Antibody variants against Q2FT37

The antibody Fv covers a patch of the target, UniProt Q2FT37, where loops meet short stretches of helix and strand. Isoleucines and a valine form a hydrophobic area beside a lysine-bearing turn, with an acidic stretch nearby. All structures are computed, and each effect reflects how a prediction rates the interface, with nothing measured.

Target: MGHHLKRVVSPKSWGIPRKTDKFVTKTSPGPHNKNALPIVVWARDQMGIVRNMKEAKHVLREREIIVNGRPVRHPDMGIGIFDIVSIPKSGKHYRILRDKKGRHVTIPIDEDAASSRLVKITNKTIVKGGRIQLNLRDGSNVLTDKQYKSGDSIVLSLKEGQKNEIIDHFPFQPGNMAMIIGGKHSGVVGRIIEHIPVPGSLPNRVILKDESSGESFETIDEYVVMVGRESPAIDRWGIEE

Starting Fv: VH: QVQLVQSGAEVKKPGASVKVSCKASGYTFTIYQMHWVRQAPGQGLEWVGWINPASGGTFYAQKFQGRVTMTRDTSISTAYMELSRLRSDDTAVYYCAREYDIFQGYMDYWGRGTLVTVSS VL: QAVLTQPPSVSGAPGQRVTISCTGSSSNIGADFQVHWYQQLPGTAPKLLIYGNSNRPSGVPDRFSGSKSGTSASLAITGLQAEDEADYYCQSYDYSLAGYVFGGGTQLTVL

Here is the predicted structure of the unmutated complex.
Amino acid sequence: MGHHLKRVVSPKSWGIPRKTDKFVTKTSPGPHNKNALPIVVWARDQMGIVRNMKEAKHVLREREIIVNGRPVRHPDMGIGIFDIVSIPKSGKHYRILRDKKGRHVTIPIDEDAASSRLVKITNKTIVKGGRIQLNLRDGSNVLTDKQYKSGDSIVLSLKEGQKNEIIDHFPFQPGNMAMIIGGKHSGVVGRIIEHIPVPGSLPNRVILKDESSGESFETIDEYVVMVGRESPAIDRWGIEE
Amino acid sequence: QVQLVQSGAEVKKPGASVKVSCKASGYTFTIYQMHWVRQAPGQGLEWVGWINPASGGTFYAQKFQGRVTMTRDTSISTAYMELSRLRSDDTAVYYCAREYDIFQGYMDYWGRGTLVTVSS
Amino acid sequence: QAVLTQPPSVSGAPGQRVTISCTGSSSNIGADFQVHWYQQLPGTAPKLLIYGNSNRPSGVPDRFSGSKSGTSASLAITGLQAEDEADYYCQSYDYSLAGYVFGGGTQLTVL
Repeated sequence: MGHHLKRVVSPKSWGIPRKTDKFVTKTSPGPHNKNALPIVVWARDQMGIVRNMKEAKHVLREREIIVNGRPVRHPDMGIGIFDIVSIPKSGKHYRILRDKKGRHVTIPIDEDAASSRLVKITNKTIVKGGRIQLNLRDGSNVLTDKQYKSGDSIVLSLKEGQKNEIIDHFPFQPGNMAMIIGGKHSGVVGRIIEHIPVPGSLPNRVILKDESSGESFETIDEYVVMVGRESPAIDRWGIEE
Repeated sequence: QVQLVQSGAEVKKPGASVKVSCKASGYTFTIYQMHWVRQAPGQGLEWVGWINPASGGTFYAQKFQGRVTMTRDTSISTAYMELSRLRSDDTAVYYCAREYDIFQGYMDYWGRGTLVTVSS
Repeated sequence: QAVLTQPPSVSGAPGQRVTISCTGSSSNIGADFQVHWYQQLPGTAPKLLIYGNSNRPSGVPDRFSGSKSGTSASLAITGLQAEDEADYYCQSYDYSLAGYVFGGGTQLTVL
């Protein structure tokens, strides 16, 4: 059992009681980095829809849980912010978000909302044949012939027959709305004021205006996820102020 | 030995609100979802929505969006449904019903119902 | 307007077989969602009768059976008895309505 950690040292972003069990499933390497929530922790501890690891493994073997349009087979597979989790046989769909304390929360959504997902472009690579591969924050990638920039967000279809088609785009630019996913200002929704490129290995800086308070603040571009254009796109994702 | 004990009948005027309770016993409250289903006099069953008692997450039928709020108190194993801005056509028996298998979506135990009468 | 269509009533003599249909559409039963059946005796709450199209919970006699084909489902009752006199509801999920849906109900009379 090399995939467990003591529950009291689990990330607070998982939102589980730290003193109810001695050990929890450790997230395997993969999407969403160190803050990823193992699907079994989500199903058993957050949602209460399975009782134990044996039941979780059975449910996953039967392909009853779909994450971002694909069946999950492994209980240690990680999920994170903006992921779509579905239980298709009973018509239940969820979006994973974060609250203002940076903890994962699960928002029930309808079928239409579950048919697409928001994802940030982290970088791009030119692949054989001259096509552009967009490398996404969740570790996945898509091919495109259109010009997108690192730091932009795209909306990908999850509909059968249209899977991974880009159906919307939120440029990383002044005037557009972003959500902060890390650091001191995690959970804040703000409008981009300025992007300050920093040469070398230091993080680029981003200045935003917190729309709720009217105050400006600074963060690094790693923590910025575009969630809309000028307005009113933020209600599309169920993000709370 | 599963039991769902609902609160007593209510008489309300149009425009008021009602809050119906459903106390669960004989099982672990947080591992099963709870539905609310209503039945107008002489009519069929109509789904209102569900709550996940573990997470507190809710999902409501479109017809009731904006008027219904479902909550729970896990310390006393009780689910609640509150319906606001009542109309005469909200007169019905309101059932809570446990969803046994979230992966199949059926309701294996039902409360006895709470009659809500809305009249002027 | 019930999303799932059931006959309003059916009748049969003791010992006979009756069937109750439940007709849906491509957004519910036809999208491979399961069908469940409930029995409601007069003045009581519904009780689970059939789940997952054809499975009987413990305590339900084997003279009750369910099936599903295409966009429709059927409940069959053989060896009809006086205590079977009740209302019967089918239930499924409809993805276009994003909700659980019931049939309009069928009143079974035992002659």

HC and LC mark the antibody's heavy and light chains, numbered sequentially along each chain.

The first variant is HC Phe103→Trp, in CDR-H3, where the phenylalanine rests against target Ile49, Val59, Glu64, Ile65 and Ile87. It is a far poorer predicted binder. No reliable pose emerges, which suggests that the larger indole does not fit this mostly hydrophobic site.

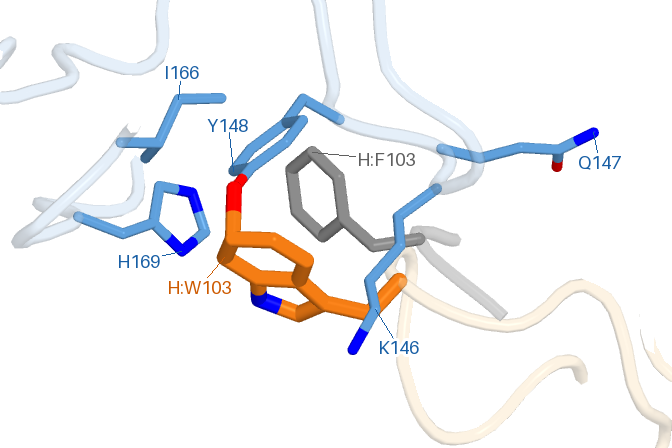
HC Phe103→Trp, with the old binder overlaid on the new pose, shows the old side chain in gray, the new in orange, and target Lys146, Tyr148 and Ile166 in blue. In every panel, a dashed line is a polar contact in that particular model; the description keeps to bonds found in a majority of the models.

LC Phe33→Glu replaces a CDR-L1 ring that lies against target Lys89. The predicted effect is strongly negative, and the binder's placement becomes uncertain. Glutamate could pair with lysine, but a ring along the lysine's aliphatic stem may matter more.

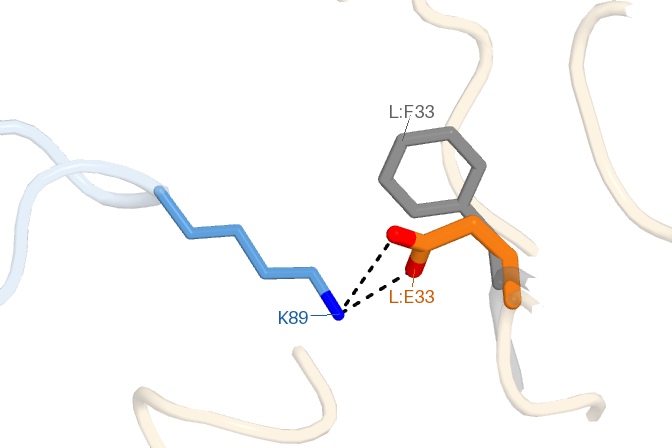
LC Phe33→Glu with target Lys89, the old binder overlaid on the new pose.

HC Gly105→Asn adds a side chain where CDR-H3 just grazes target Ser90. This is predicted to diminish binding sharply. There is no trustworthy pose to inspect, but the loop may need glycine's small size or backbone freedom.

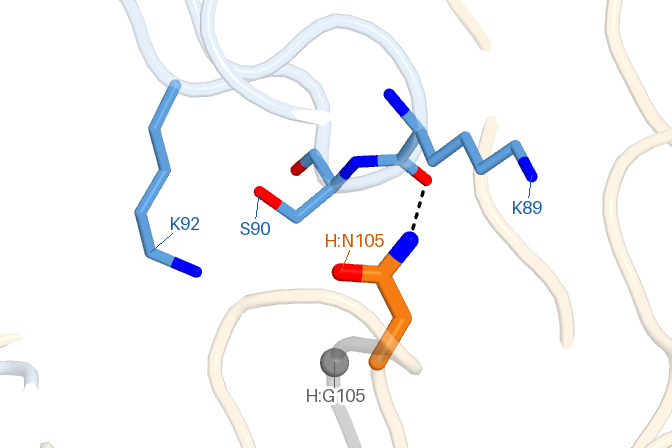
HC Gly105→Asn with target Lys89, Ser90 and Lys92.

HC Gln104→Lys changes the neighboring residue, which brushes target Lys89 and Ser90. The variant is a better predicted binder and replaces the start as the current lead. The lysine keeps only faint contact with target Ser90, so the contacts do not explain the gain.

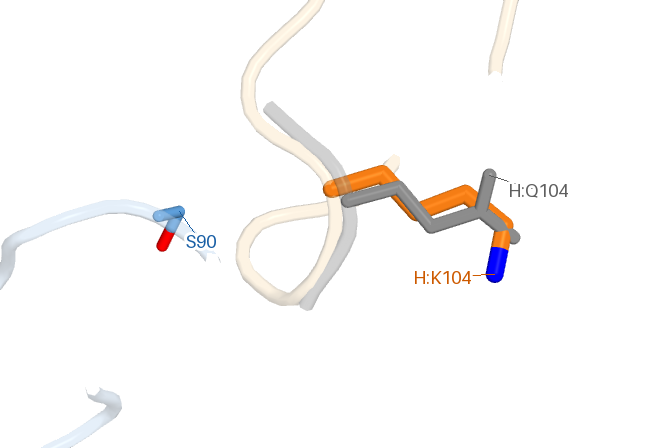
HC Gln104→Lys with target Ser90.

HC Ala54→Val enlarges a CDR-H2 residue that sits against target Met47. Predicted binding is about the same, and alanine stays. Valine meets the same methionine, while elsewhere HC Phe103 gains target Val50 and some packing against target Ile87, Lys92 and Tyr94 is lost. The added bulk seems only to redistribute contacts.

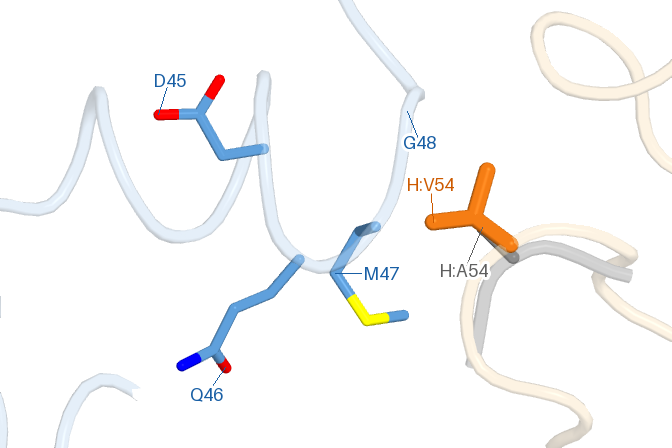
HC Ala54→Val with target Asp45 through Gly48.

HC Ile31→Gly removes a CDR-H1 side chain that, in the current lead, only skims target Gly48 and Arg51. The predicted effect is positive, and the mutation is carried forward. Glycine still skims target Gly48, and HC Phe103 picks up target Val50. Shedding a little-used side chain may let the loops settle better.

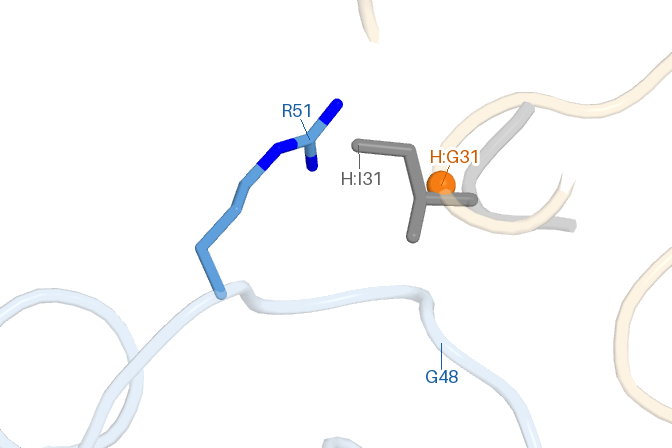
HC Ile31→Gly with target Gly48 and Arg51.

LC Ala98→Gln lengthens a CDR-L3 residue that scarcely reaches target Asp110. The predicted effect is neutral, leaving the current lead in place. Glutamine lies against target Asp110 and Glu111 and hydrogen-bonds to target Asp112 and the Glu111 backbone, while LC Tyr93 also engages that glutamate. The cost of ordering a flexible polar side chain may cancel these gains.

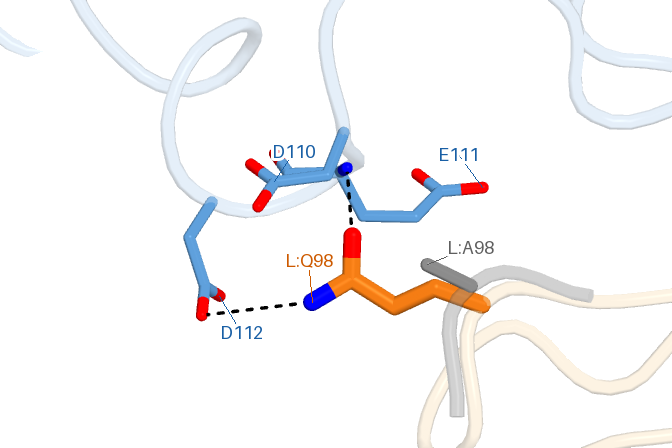
LC Ala98→Gln with target Asp110, Glu111 and Asp112.

LC Ala98→Asn puts a shorter amide at the same spot near target Asp110. Predicted binding hardly moves, and the mutation is set aside. The hydrogen bonds to target Glu111 form again, but HC Phe59 loses target Pro108 and HC Phe103 loses target Val50, possibly an even trade.

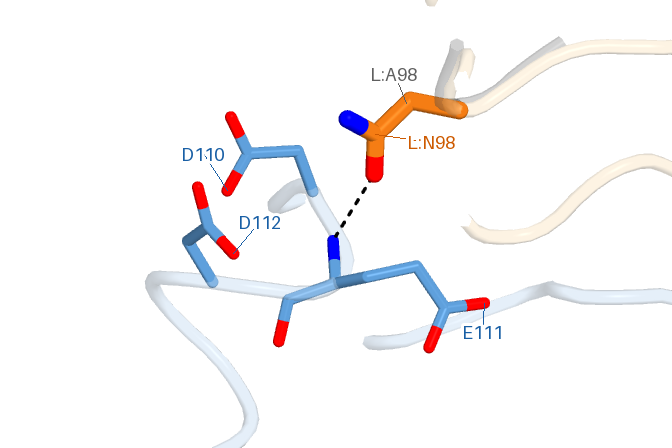
LC Ala98→Asn with target Asp110, Glu111 and Asp112.

HC Gln33→Glu + HC Ala54→Ile alters residues that touch target Lys92 and Met47, respectively. The pair is predicted to diminish binding. Glutamate forms a salt bridge with the lysine and isoleucine keeps the methionine contact, but LC Tyr100 loses its hydrogen bonds to target Ser90 and Lys92. Since HC Glu99 already pairs with that lysine, another acid may disturb the network, though neither mutation is isolated here.

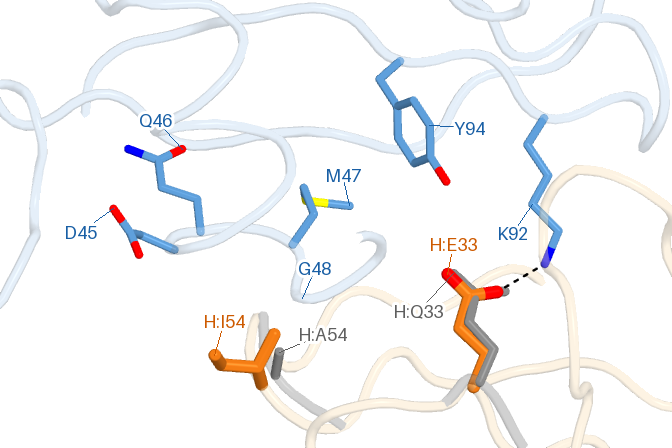
HC Gln33→Glu + HC Ala54→Ile with target Met47, Lys92 and Tyr94.

HC Ile102→Met + HC Phe103→Tyr changes adjacent CDR-H3 residues. The isoleucine contacts target Ile49, Ile87 and Lys92, with a backbone hydrogen bond to Ser90, and the phenylalanine contacts target Val50, Val59, Glu64, Ile65 and Ile87. The result is a much poorer predicted binder with no dependable pose. The hydrophobic site probably demands a close shape match, which either mutation could spoil.

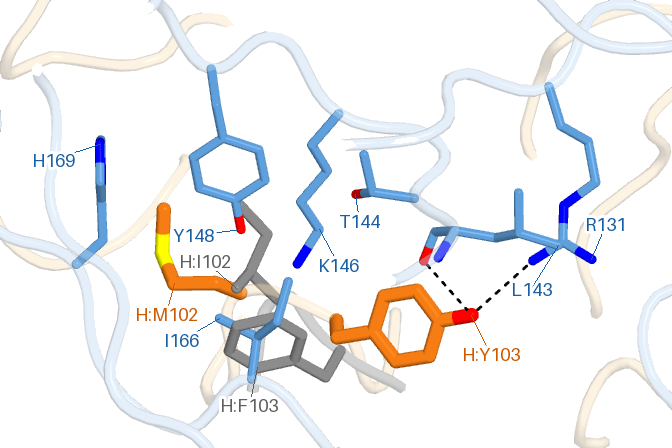
HC Ile102→Met + HC Phe103→Tyr with target Leu143, Tyr148 and Ile166, the old binder overlaid on the new pose.

LC Ala98→Ser adds a hydroxyl to the alanine at the edge of target Asp110. It is predicted to boost binding and joins the current lead. Serine nestles against target Asp110 and Glu111 and hydrogen-bonds to the latter's backbone. LC Tyr93 also bonds to that glutamate, while HC Phe103 loses target Val50. The amides make similar contacts without benefit, so serine's advantage may be making them with less bulk and flexibility.

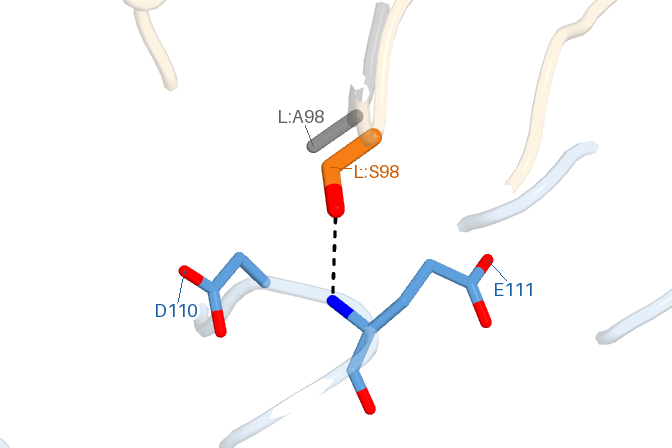
LC Ala98→Ser with target Asp110 and Glu111.

HC Gly57→Trp places a large ring where CDR-H2 lightly touches target Pro108. The predicted effect is negative. Tryptophan spreads over target Val105 through Pro108 and hydrogen-bonds to the Thr106 backbone, but HC Ala54 loses target Met47 and HC Phe103 trades target Ile49 for Val50. The ring may shift the binder away from more valuable contacts.

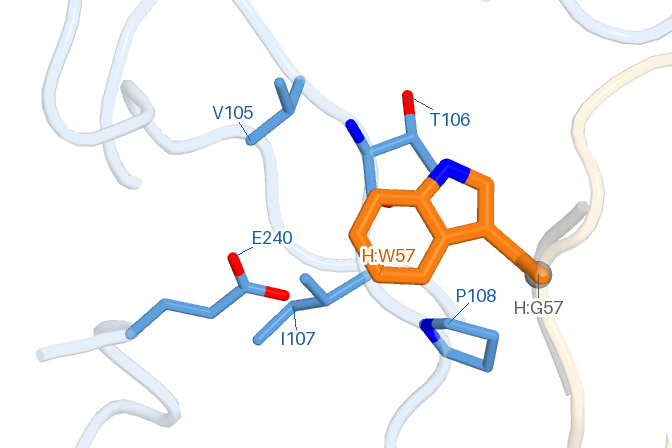
HC Gly57→Trp with target Val105 through Pro108.

HC Gln33→Arg + HC Phe59→Trp replaces the glutamine beside target Lys92 and the ring covering target Pro108, Ile109 and Asp110. Predicted binding falls steeply, and the pose is unreliable. Repulsion between arginine and lysine or crowding by the indole could be responsible.

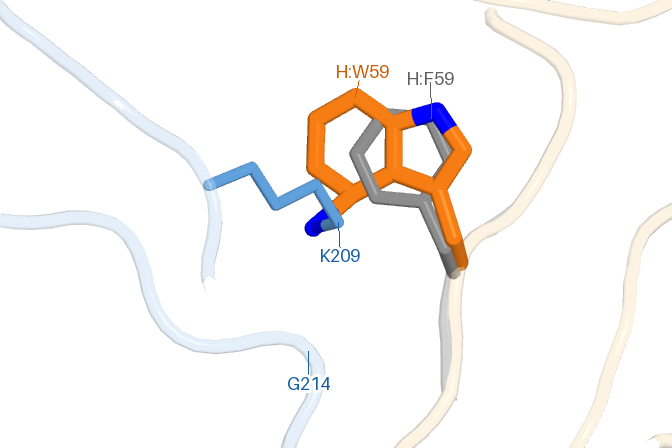
HC Phe59→Trp with target Lys209 and Gly214, the old binder overlaid on the new pose.

HC Gly105→Gln puts a longer amide at the glycine bordering target Ser90. This variant is a far poorer predicted binder and cannot be placed with confidence. As with asparagine, the likely cause is lack of room or strain in the loop.

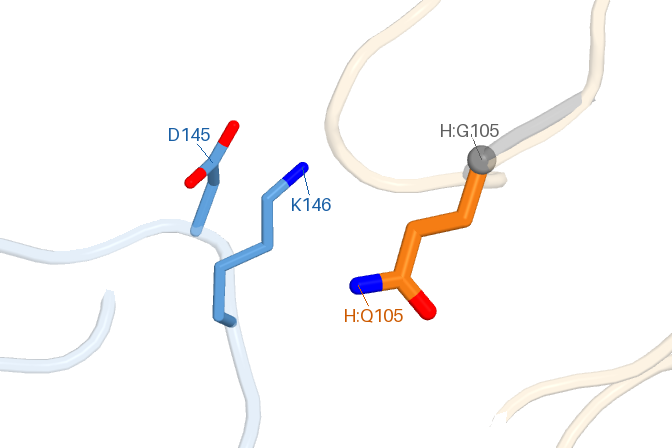
HC Gly105→Gln with target Asp145 and Lys146, the old binder overlaid on the new pose.

The best design carries HC Ile31→Gly + HC Gln104→Lys + LC Ala98→Ser. It is a far better predicted binder than the start, with a confidently modelled interface.

Final Fv: VH: QVQLVQSGAEVKKPGASVKVSCKASGYTFTGYQMHWVRQAPGQGLEWVGWINPASGGTFYAQKFQGRVTMTRDTSISTAYMELSRLRSDDTAVYYCAREYDIFKGYMDYWGRGTLVTVSS VL: QAVLTQPPSVSGAPGQRVTISCTGSSSNIGADFQVHWYQQLPGTAPKLLIYGNSNRPSGVPDRFSGSKSGTSASLAITGLQAEDEADYYCQSYDYSLSGYVFGGGTQLTVL

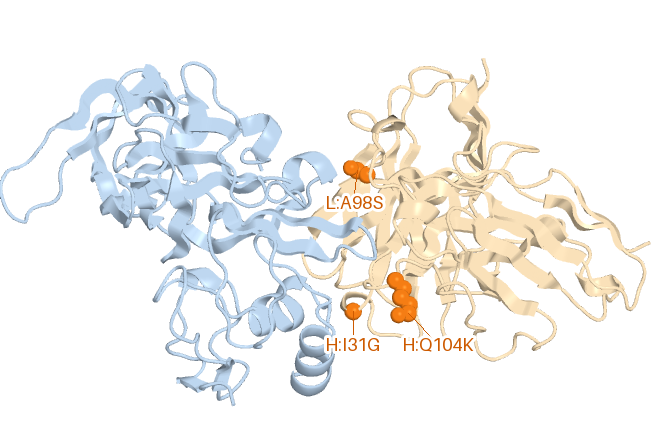
The whole final complex, with the target pale blue, the binder pale orange and the side chains that differ from the start as orange spheres.

The predictions favor a binder that fits HC Ile102 and HC Phe103 into the hydrophobic area around target Ile49, Val59 and Ile87. They also favor surrounding target Lys92 with a salt bridge from HC Glu99, a hydrogen bond from LC Tyr100, and packing from HC Trp50 and neutral HC Gln33. Aromatic rings cover the flanks, with LC Phe33 on target Lys89 and HC Phe59 on target Pro108.

At the rim, the preferred residues are serine at LC 98, lysine at HC 104, and glycine at HC 31, whose backbone hydrogen-bonds to target Arg51 in the final model. The predictions argue against enlarging HC Phe103, replacing HC Gly105 with an amide, putting an acid at LC 33 or adding a bulky ring at HC 57. Extra contacts alone do not make a better predicted binder, particularly when they displace existing ones.